An exposed phenylalanine on IagB, a type III secretion system invasion protein, marks this site, with the nanobody's framework and CDR loops gathered around its ring. All the complexes here are modelled, so the binding outcomes are predictions rather than measurements.

Target: MRRWLFLLVLLSQSALANCWDRAAHYYHVDPWLLYAIAHVESGMNPYAVGQNSDGTRDVGLMQINSSHFPALKRQGIDEYRLTMEPCTSVMVGASILSDMIKVYGNNWEAVGAYNAGLKPENFPRRMVYARKVWRQYQQIKQRAHERAPG

Starting nanobody, numbered sequentially along the chain: QVQLVESGGGLAQAGGSLRLSCAASGRISDGIIMAWFRQPPGKEREFVAAGRWSGPTTYYADSVKGRFTISRDNAKNTVYLQMNSLKPEDTAVYYCAAFETDLLSAGGELVYWGQGTQVTVSS

Co-folded model of the target and the binder:
Amino acid sequence: MRRWLFLLVLLSQSALANCWDRAAHYYHVDPWLLYAIAHVESGMNPYAVGQNSDGTRDVGLMQINSSHFPALKRQGIDEYRLTMEPCTSVMVGASILSDMIKVYGNNWEAVGAYNAGLKPENFPRRMVYARKVWRQYQQIKQRAHERAPG
Amino acid sequence: QVQLVESGGGLAQAGGSLRLSCAASGRISDGIIMAWFRQPPGKEREFVAAGRWSGPTTYYADSVKGRFTISRDNAKNTVYLQMNSLKPEDTAVYYCAAFETDLLSAGGELVYWGQGTQVTVSS
Repeated sequence: MRRWLFLLVLLSQSALANCWDRAAHYYHVDPWLLYAIAHVESGMNPYAVGQNSDGTRDVGLMQINSSHFPALKRQGIDEYRLTMEPCTSVMVGASILSDMIKVYGNNWEAVGAYNAGLKPENFPRRMVYARKVWRQYQQIKQRAHERAPG
Repeated sequence: QVQLVESGGGLAQAGGSLRLSCAASGRISDGIIMAWFRQPPGKEREFVAAGRWSGPTTYYADSVKGRFTISRDNAKNTVYLQMNSLKPEDTAVYYCAAFETDLLSAGGELVYWGQGTQVTVSS
């Protein structure tokens, strides 16, 4: 009885302690892609803050734009949590990427929209950002392949 | 791995028309976005138009909207740029580009470029 319950938990895609895998599983996105986005956005610095010319800020590991803060506050997520809880930044970033995937499909244009948004005229800007993430994604996958056990 | 060859460039009068072609070879997946860029004399390369290989989605730069039309013939692996109401400022080297958008594609590049075709529009 308990042995079958333990196997069912393992087969039900358990919530791992790893932030990348948990966010990727919940939002149905590639965990290596989230990791590559974090590299491009913050250089893996969970305390990163960027200032934008329109008066908004980008906060945390995934550089969450302050335009999202009213909706996030209703979910109990403030700017402090985005900075001090890197897993929260990853979950929110994965949610944003998932929204772009709903528009463009699971592809590099959706990745570009994470940064450049949805305006038709921003297609070239979407692809410039997507290429930056693609370079990181390739490097991360290459390093993981070279270091994999056996 | 996509190889692109442009054709159809040349001389035109202001108000005239040209049709550019871009023949693609190699693997053309449904996730490919075909695009036209141009480089005017002494200026940076700029976006003109793009279209999905599969589906109706197209994008245009404001400067060409209403005058240029991107289209495709999937059976011929060819993308077209119909350029109407040409202006002297349309003078540029026109480049075809293919953007691989599929996350699962094998290594290589995200974007492939043709060698370009010259378009010259005289007043």

That ring is target Phe123, surrounded by binder Ile33, Phe47, Ala50, Tyr59 and Phe99. Nearby, binder Thr101, Leu103 and Leu110 in CDR3 meet target Trp108. Salt bridges join binder Arg52 to target Glu109, and the binder's own Glu109 to target Arg131. Every mutation is made to the working design, the best binder so far, and judged against it.

The first design changes arginine 52 to proline, tyrosine 59 to isoleucine, glutamate 100 to tyrosine and aspartate 102 to isoleucine. Predicted affinity falls sharply, and no reliable pose emerges. Neither Pro52 nor Ile59 can replace the old polar bonds to target Glu109, a plausible cause.

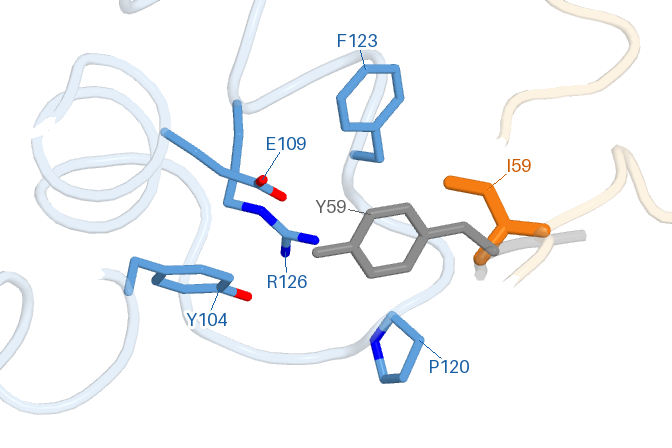
Tyrosine 59 to isoleucine near target Glu109 and Phe123, with the old side chain gray, the new orange and target residues blue. In every panel, a dashed line is a polar contact in that particular model; the description keeps to bonds found in a majority of the models.

With isoleucine 33 to leucine, glycine 108 to proline and leucine 110 to isoleucine, a much weaker binder is expected. Its placement is uncertain, but proline may distort CDR3, and altered branching may spoil Leu110's fit between target Trp108 and Trp134.

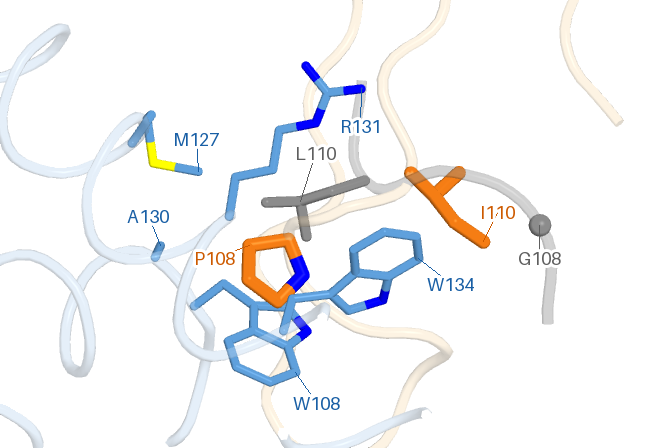
Glycine 108 to proline and leucine 110 to isoleucine, laid onto the earlier pose by target Trp108 and Trp134.

Changing tyrosine 59 to lysine, threonine 101 to phenylalanine and glutamate 109 to valine makes binding far less likely, by the model. No dependable complex results. Valine cannot keep the salt bridge to target Arg131, and phenylalanine may crowd the backbone hydrogen bond to target Trp108.

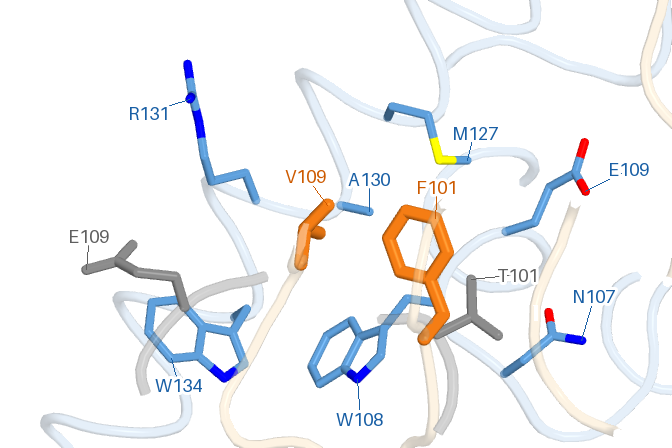
Threonine 101 to phenylalanine and glutamate 109 to valine, near target Trp108 and Arg131.

Next come isoleucine 33 to tyrosine, tyrosine 59 to tryptophan, leucine 103 to asparagine and leucine 110 to tryptophan. Predicted affinity drops steeply. Tyr33 and Trp59 gain hydrogen bonds to target Glu109 and the Pro120 backbone, respectively, and Trp110 reaches target Met127. However, Asn103 trades leucine's packing for a backbone hydrogen bond, binder Arg52 loses its salt bridge, and binder Phe99 leaves target Phe123. Those losses apparently outweigh the gains.

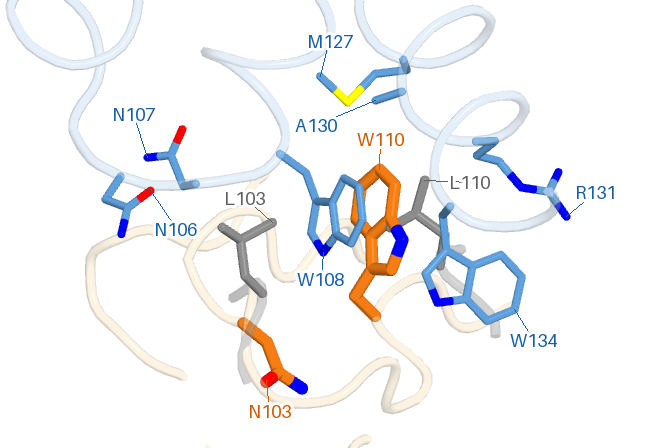
Leucine 110 to tryptophan and leucine 103 to asparagine, near target Trp108 and Met127.

Serine 29 to aspartate, threonine 57 to asparagine and valine 111 to threonine give a far weaker predicted binder. The contacts don't explain it: positions 29 and 57 have no lasting partner, and 111 only grazes target Arg131 before and after.

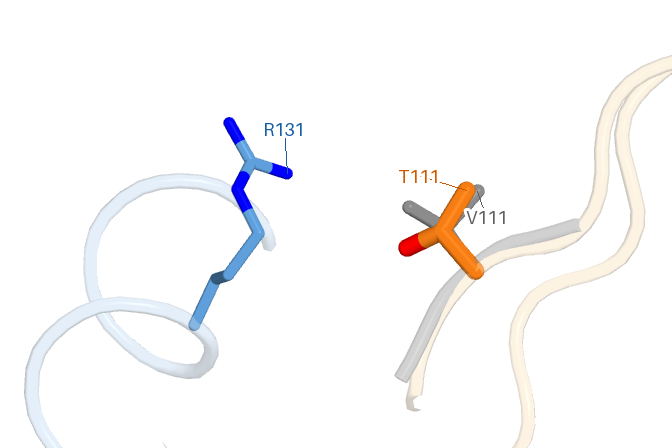
Valine 111 to threonine beside target Arg131.

Combining isoleucine 33 to phenylalanine, threonine 101 to aspartate, leucine 103 to alanine and leucine 110 to arginine lowers predicted affinity greatly. The pose is unresolved, but shrinking one leucine and charging the other probably strips hydrophobic cover from target Trp108.

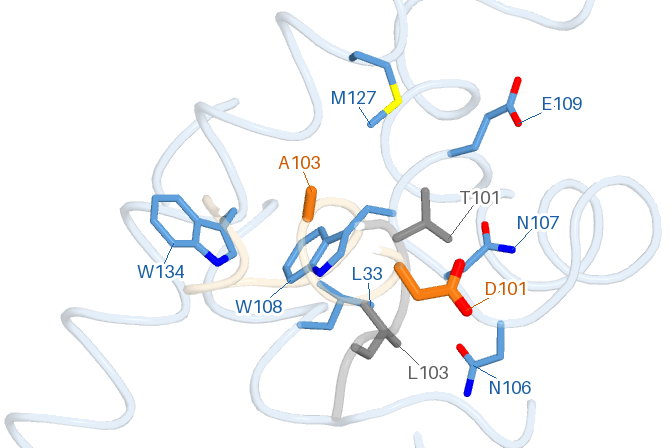
Leucine 103 to alanine and threonine 101 to aspartate, overlaid on the earlier pose near target Asn107 and Trp108.

A design with tyrosine 59 to valine, phenylalanine 99 to asparagine and glutamate 109 to alanine is much less likely to bind, by the model. It gives up aromatic rings beside target Phe123 and the charge facing target Arg131, perhaps explaining why it finds no convincing orientation.

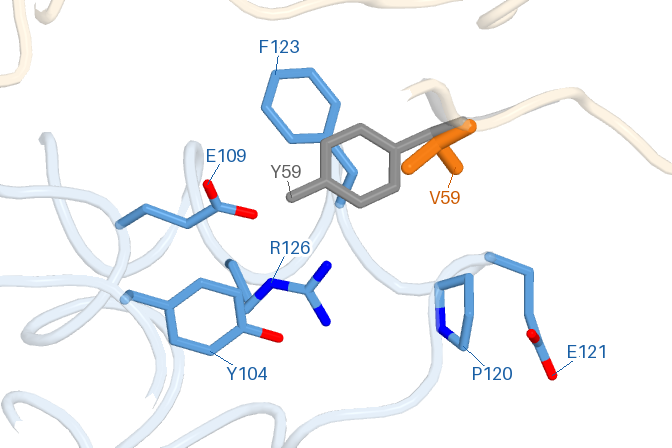
Tyrosine 59 to valine, overlaid on the earlier pose near target Pro120 and Phe123.

After arginine 52 to tyrosine, proline 56 to serine, phenylalanine 99 to tyrosine and valine 111 to phenylalanine, predicted affinity falls. Tyr52 replaces the salt bridge with hydrogen bonds to target Asn107 and Glu109, Tyr99 keeps the old packing, and Phe111 settles against target Met127 and Arg131. Position 56 stays outside the interface, and no single culprit stands out.

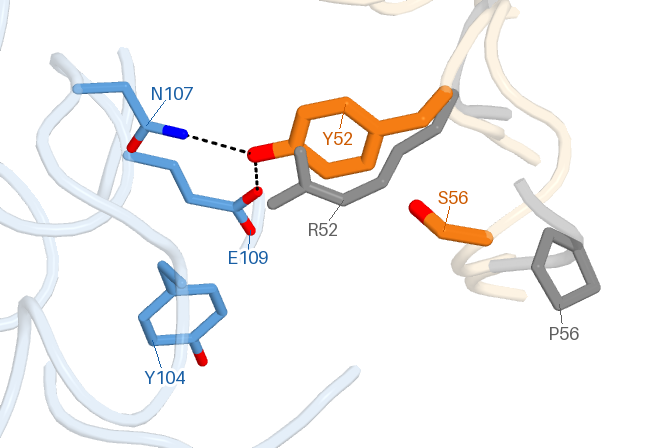
Arginine 52 to tyrosine and proline 56 to serine, with target Asn107 and Glu109.

Mutating alanine 50 to histidine, threonine 101 to isoleucine, glycine 108 to phenylalanine and leucine 110 to isoleucine is expected to give a much weaker binder. The model cannot place it with confidence. Binder Ala50 sits against target Phe123 and Gly108 brushes target Trp134, so there may be no room for rings at either position.

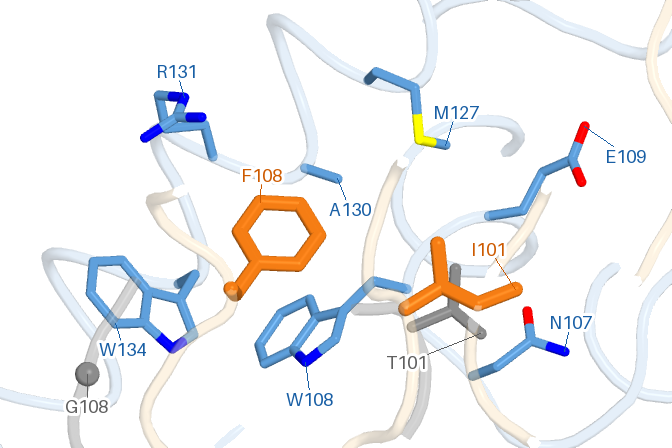
Threonine 101 to isoleucine and glycine 108 to phenylalanine, near target Trp108 and Trp134.

With isoleucine 33 to leucine, phenylalanine 99 to leucine and leucine 103 to isoleucine, predicted affinity plunges and the pose becomes uncertain. All three side chains stay hydrophobic, so shape probably matters too, perhaps including the flat ring that Phe99 lays against target Phe123 and Met127.

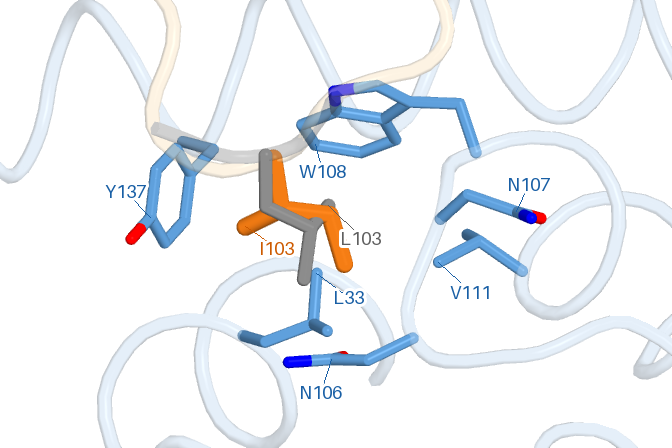
Leucine 103 to isoleucine, near target Leu33, Trp108 and Tyr137.

Isoleucine 33 to valine, arginine 52 to tyrosine and tyrosine 59 to valine are expected to weaken binding. The nanobody docks differently: Val33 leaves target Phe123, Tyr52 moves to target Met127 and Arg131, and Val59 lies against target Phe123 and Met127. Neither CDR2 residue now holds target Glu109, suggesting that those bonds help set the orientation.

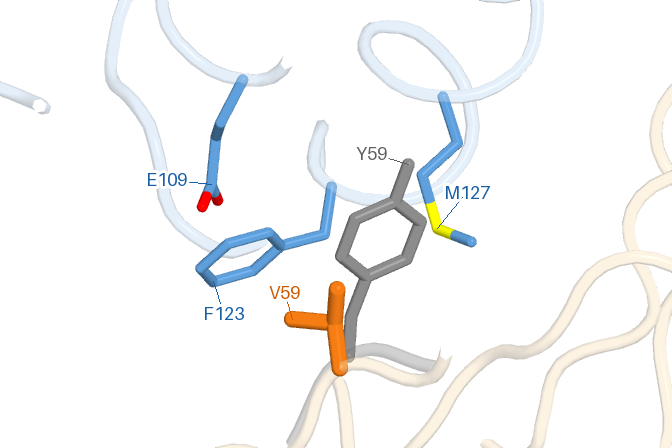
Tyrosine 59 to valine near target Phe123 and Met127, with the old binder laid onto the new pose.

Tyrosine 59 to serine, leucine 103 to glycine and leucine 110 to isoleucine send predicted affinity far down, leaving no trustworthy pose. Serine and glycine are probably too small to replace the packing against target Phe123 and Trp108.

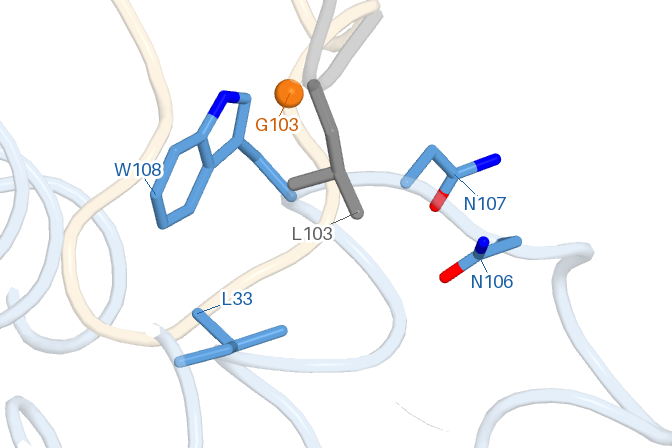
Leucine 103 to glycine, laid onto the earlier pose near target Leu33 and Trp108.

With arginine 52 to tyrosine, phenylalanine 99 to tyrosine and leucine 103 to isoleucine, predicted affinity rises, and this becomes the working design. Tyr52 rests against target Glu109 and hydrogen-bonds to it in place of the salt bridge. Tyr99 keeps a ring on target Phe123 and Met127. Ile103 still covers target Asn106, Asn107 and Trp108, but trades target Leu33 for Tyr137, possibly a snugger hydrophobic fit. Each mutation has already appeared in a weaker predicted binder, so the benefit seems to depend on the combination.

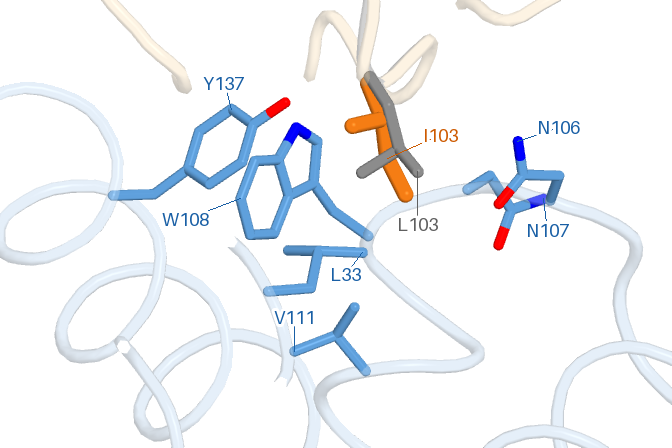
Leucine 103 to isoleucine among target Asn106, Trp108 and Tyr137.

From there, tyrosine 59 to valine, tyrosine 99 to phenylalanine, threonine 101 to glycine and leucine 110 to asparagine make binding far less likely, by the model. The nanobody shifts and loses its salt bridge to target Arg131. Val59 cannot hydrogen-bond to target Glu109, and Gly101 drops the backbone bond to target Trp108. Asn110 bonds to that tryptophan but leaves target Ala130, Arg131 and Trp134, apparently a poor exchange.

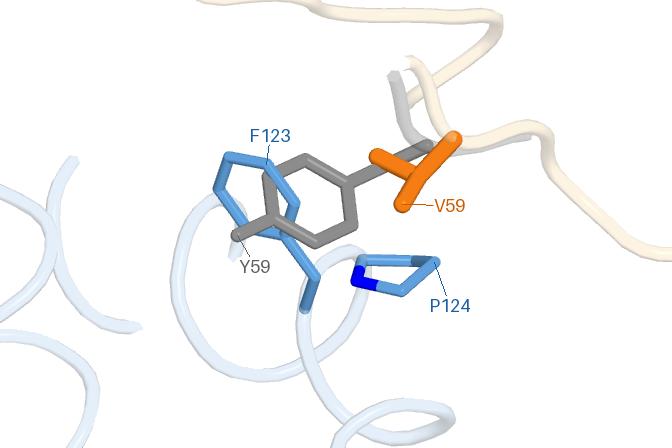
Tyrosine 59 to valine by target Phe123 and Pro124, with the old binder laid onto the new pose.

Serine 54 to asparagine, tyrosine 99 to phenylalanine and isoleucine 103 to leucine lower predicted affinity. Position 54 has no stable partner either way, and Phe99 packs as Tyr99 does, but Leu103 no longer reaches target Tyr137. That hints at a role for isoleucine's shape without isolating it.

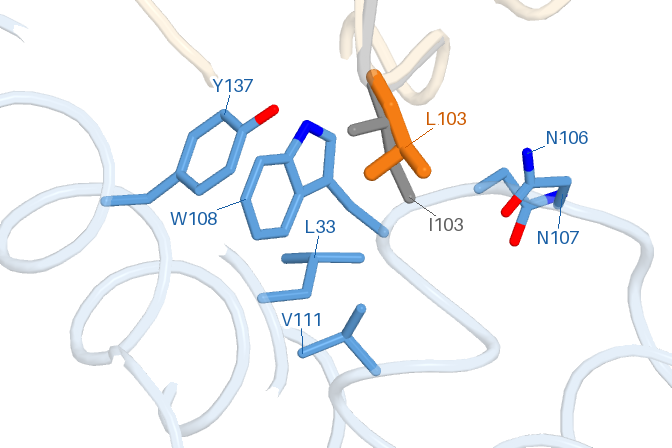
Isoleucine 103 to leucine, near target Trp108 and Tyr137.

A design with tyrosine 59 to phenylalanine, tyrosine 99 to aspartate and leucine 110 to arginine is expected to be a far weaker binder. No clear pose is found. Phe59 lacks the hydroxyl for target Glu109, and the new charges probably suit neither the nonpolar patch at target Phe123 nor the one at Trp108 and Trp134.

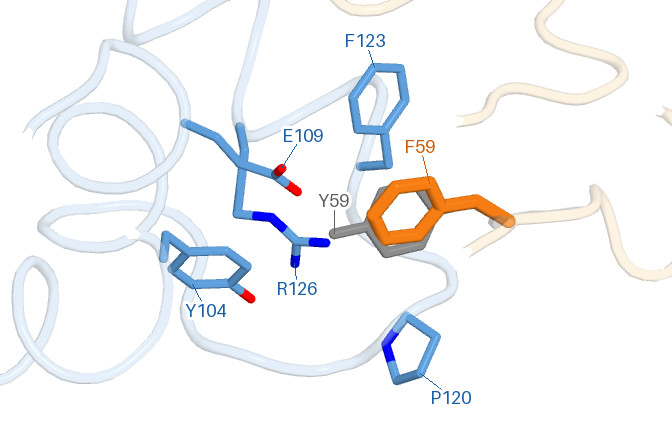
Tyrosine 59 to phenylalanine, overlaid on the earlier pose near target Glu109 and Phe123.

Next come isoleucine 32 to tyrosine, glutamate 100 to aspartate, leucine 104 to threonine and glycine 107 to glutamate. A stronger binder is expected, and all four join the working design. Position 100 just skims target Trp108 before and after, and the others make no lasting contact, so direct interactions don't explain the gain. Binder Ile33 now also leans on target Glu109, which may reflect a small adjustment of the loops.

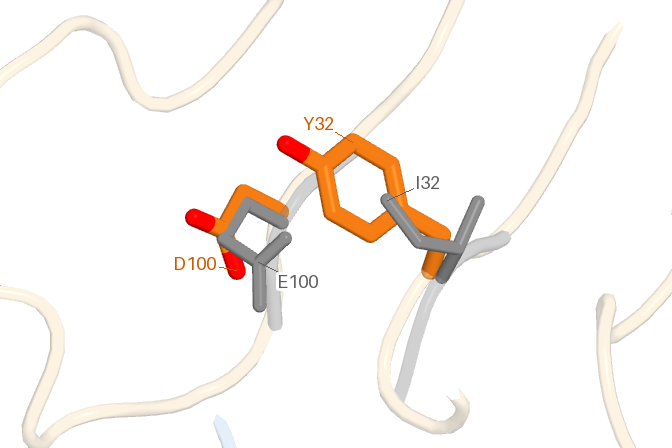
Glutamate 100 to aspartate and isoleucine 32 to tyrosine, with no target residue close enough to draw.

After tyrosine 52 to asparagine, tyrosine 59 to leucine, tyrosine 99 to arginine and leucine 110 to proline, predicted affinity falls steeply, with no credible docking. Removing three tyrosines probably loosens the hold on target Glu109 and Phe123, while proline may bend CDR3 away from target Trp134.

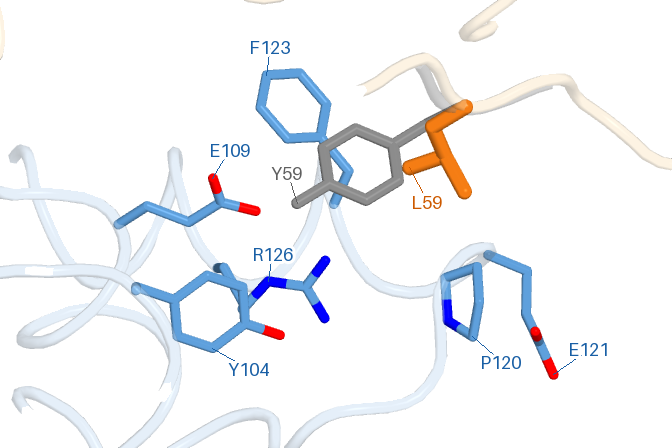
Tyrosine 59 to leucine, laid onto the earlier pose near target Glu109, Pro120 and Phe123.

The best design overall therefore carries Tyr52, Tyr99 and Ile103 together with Tyr32, Asp100, Thr104 and Glu107. Its modelled interface is confident, and it is expected to be a much stronger binder than the starting nanobody.

Final nanobody: QVQLVESGGGLAQAGGSLRLSCAASGRISDGYIMAWFRQPPGKEREFVAAGYWSGPTTYYADSVKGRFTISRDNAKNTVYLQMNSLKPEDTAVYYCAAYDTDITSAEGELVYWGQGTQVTVSS

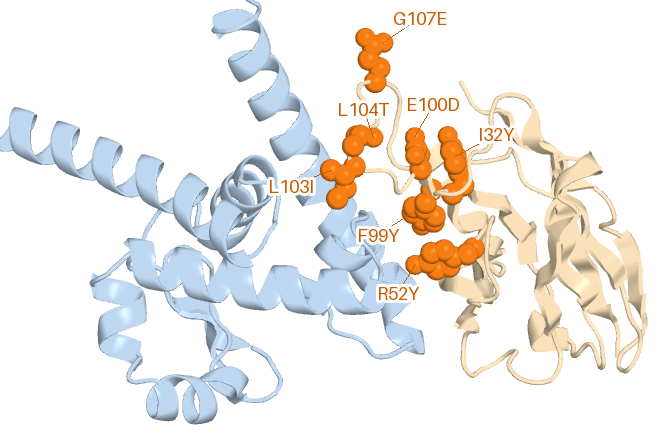
The final complex, with the target pale blue, the binder pale orange and side chains that differ from the start as orange spheres.

For this target, the predictions favor a close hydrophobic fit around two aromatic residues. Target Phe123 is best enclosed by binder Ile33, Phe47, a small Ala50 and rings at 59 and 99, with tyrosines at 52 and 59 offering hydrogen bonds to neighboring target Glu109. At target Trp108, they favor binder Thr101 with its backbone hydrogen bond, a branched hydrophobe at 103 (isoleucine in the best combination), and leucine at 110 reaching across to target Trp134.

They disfavor designs that replace binder Tyr59 or Leu110, even with close relatives, remove the ring at 99, or put small, polar or charged residues in place of the CDR3 hydrophobes. Because the mutations all come in groups, these preferences are inferences, and positions with little or no target contact can still move predicted affinity either way.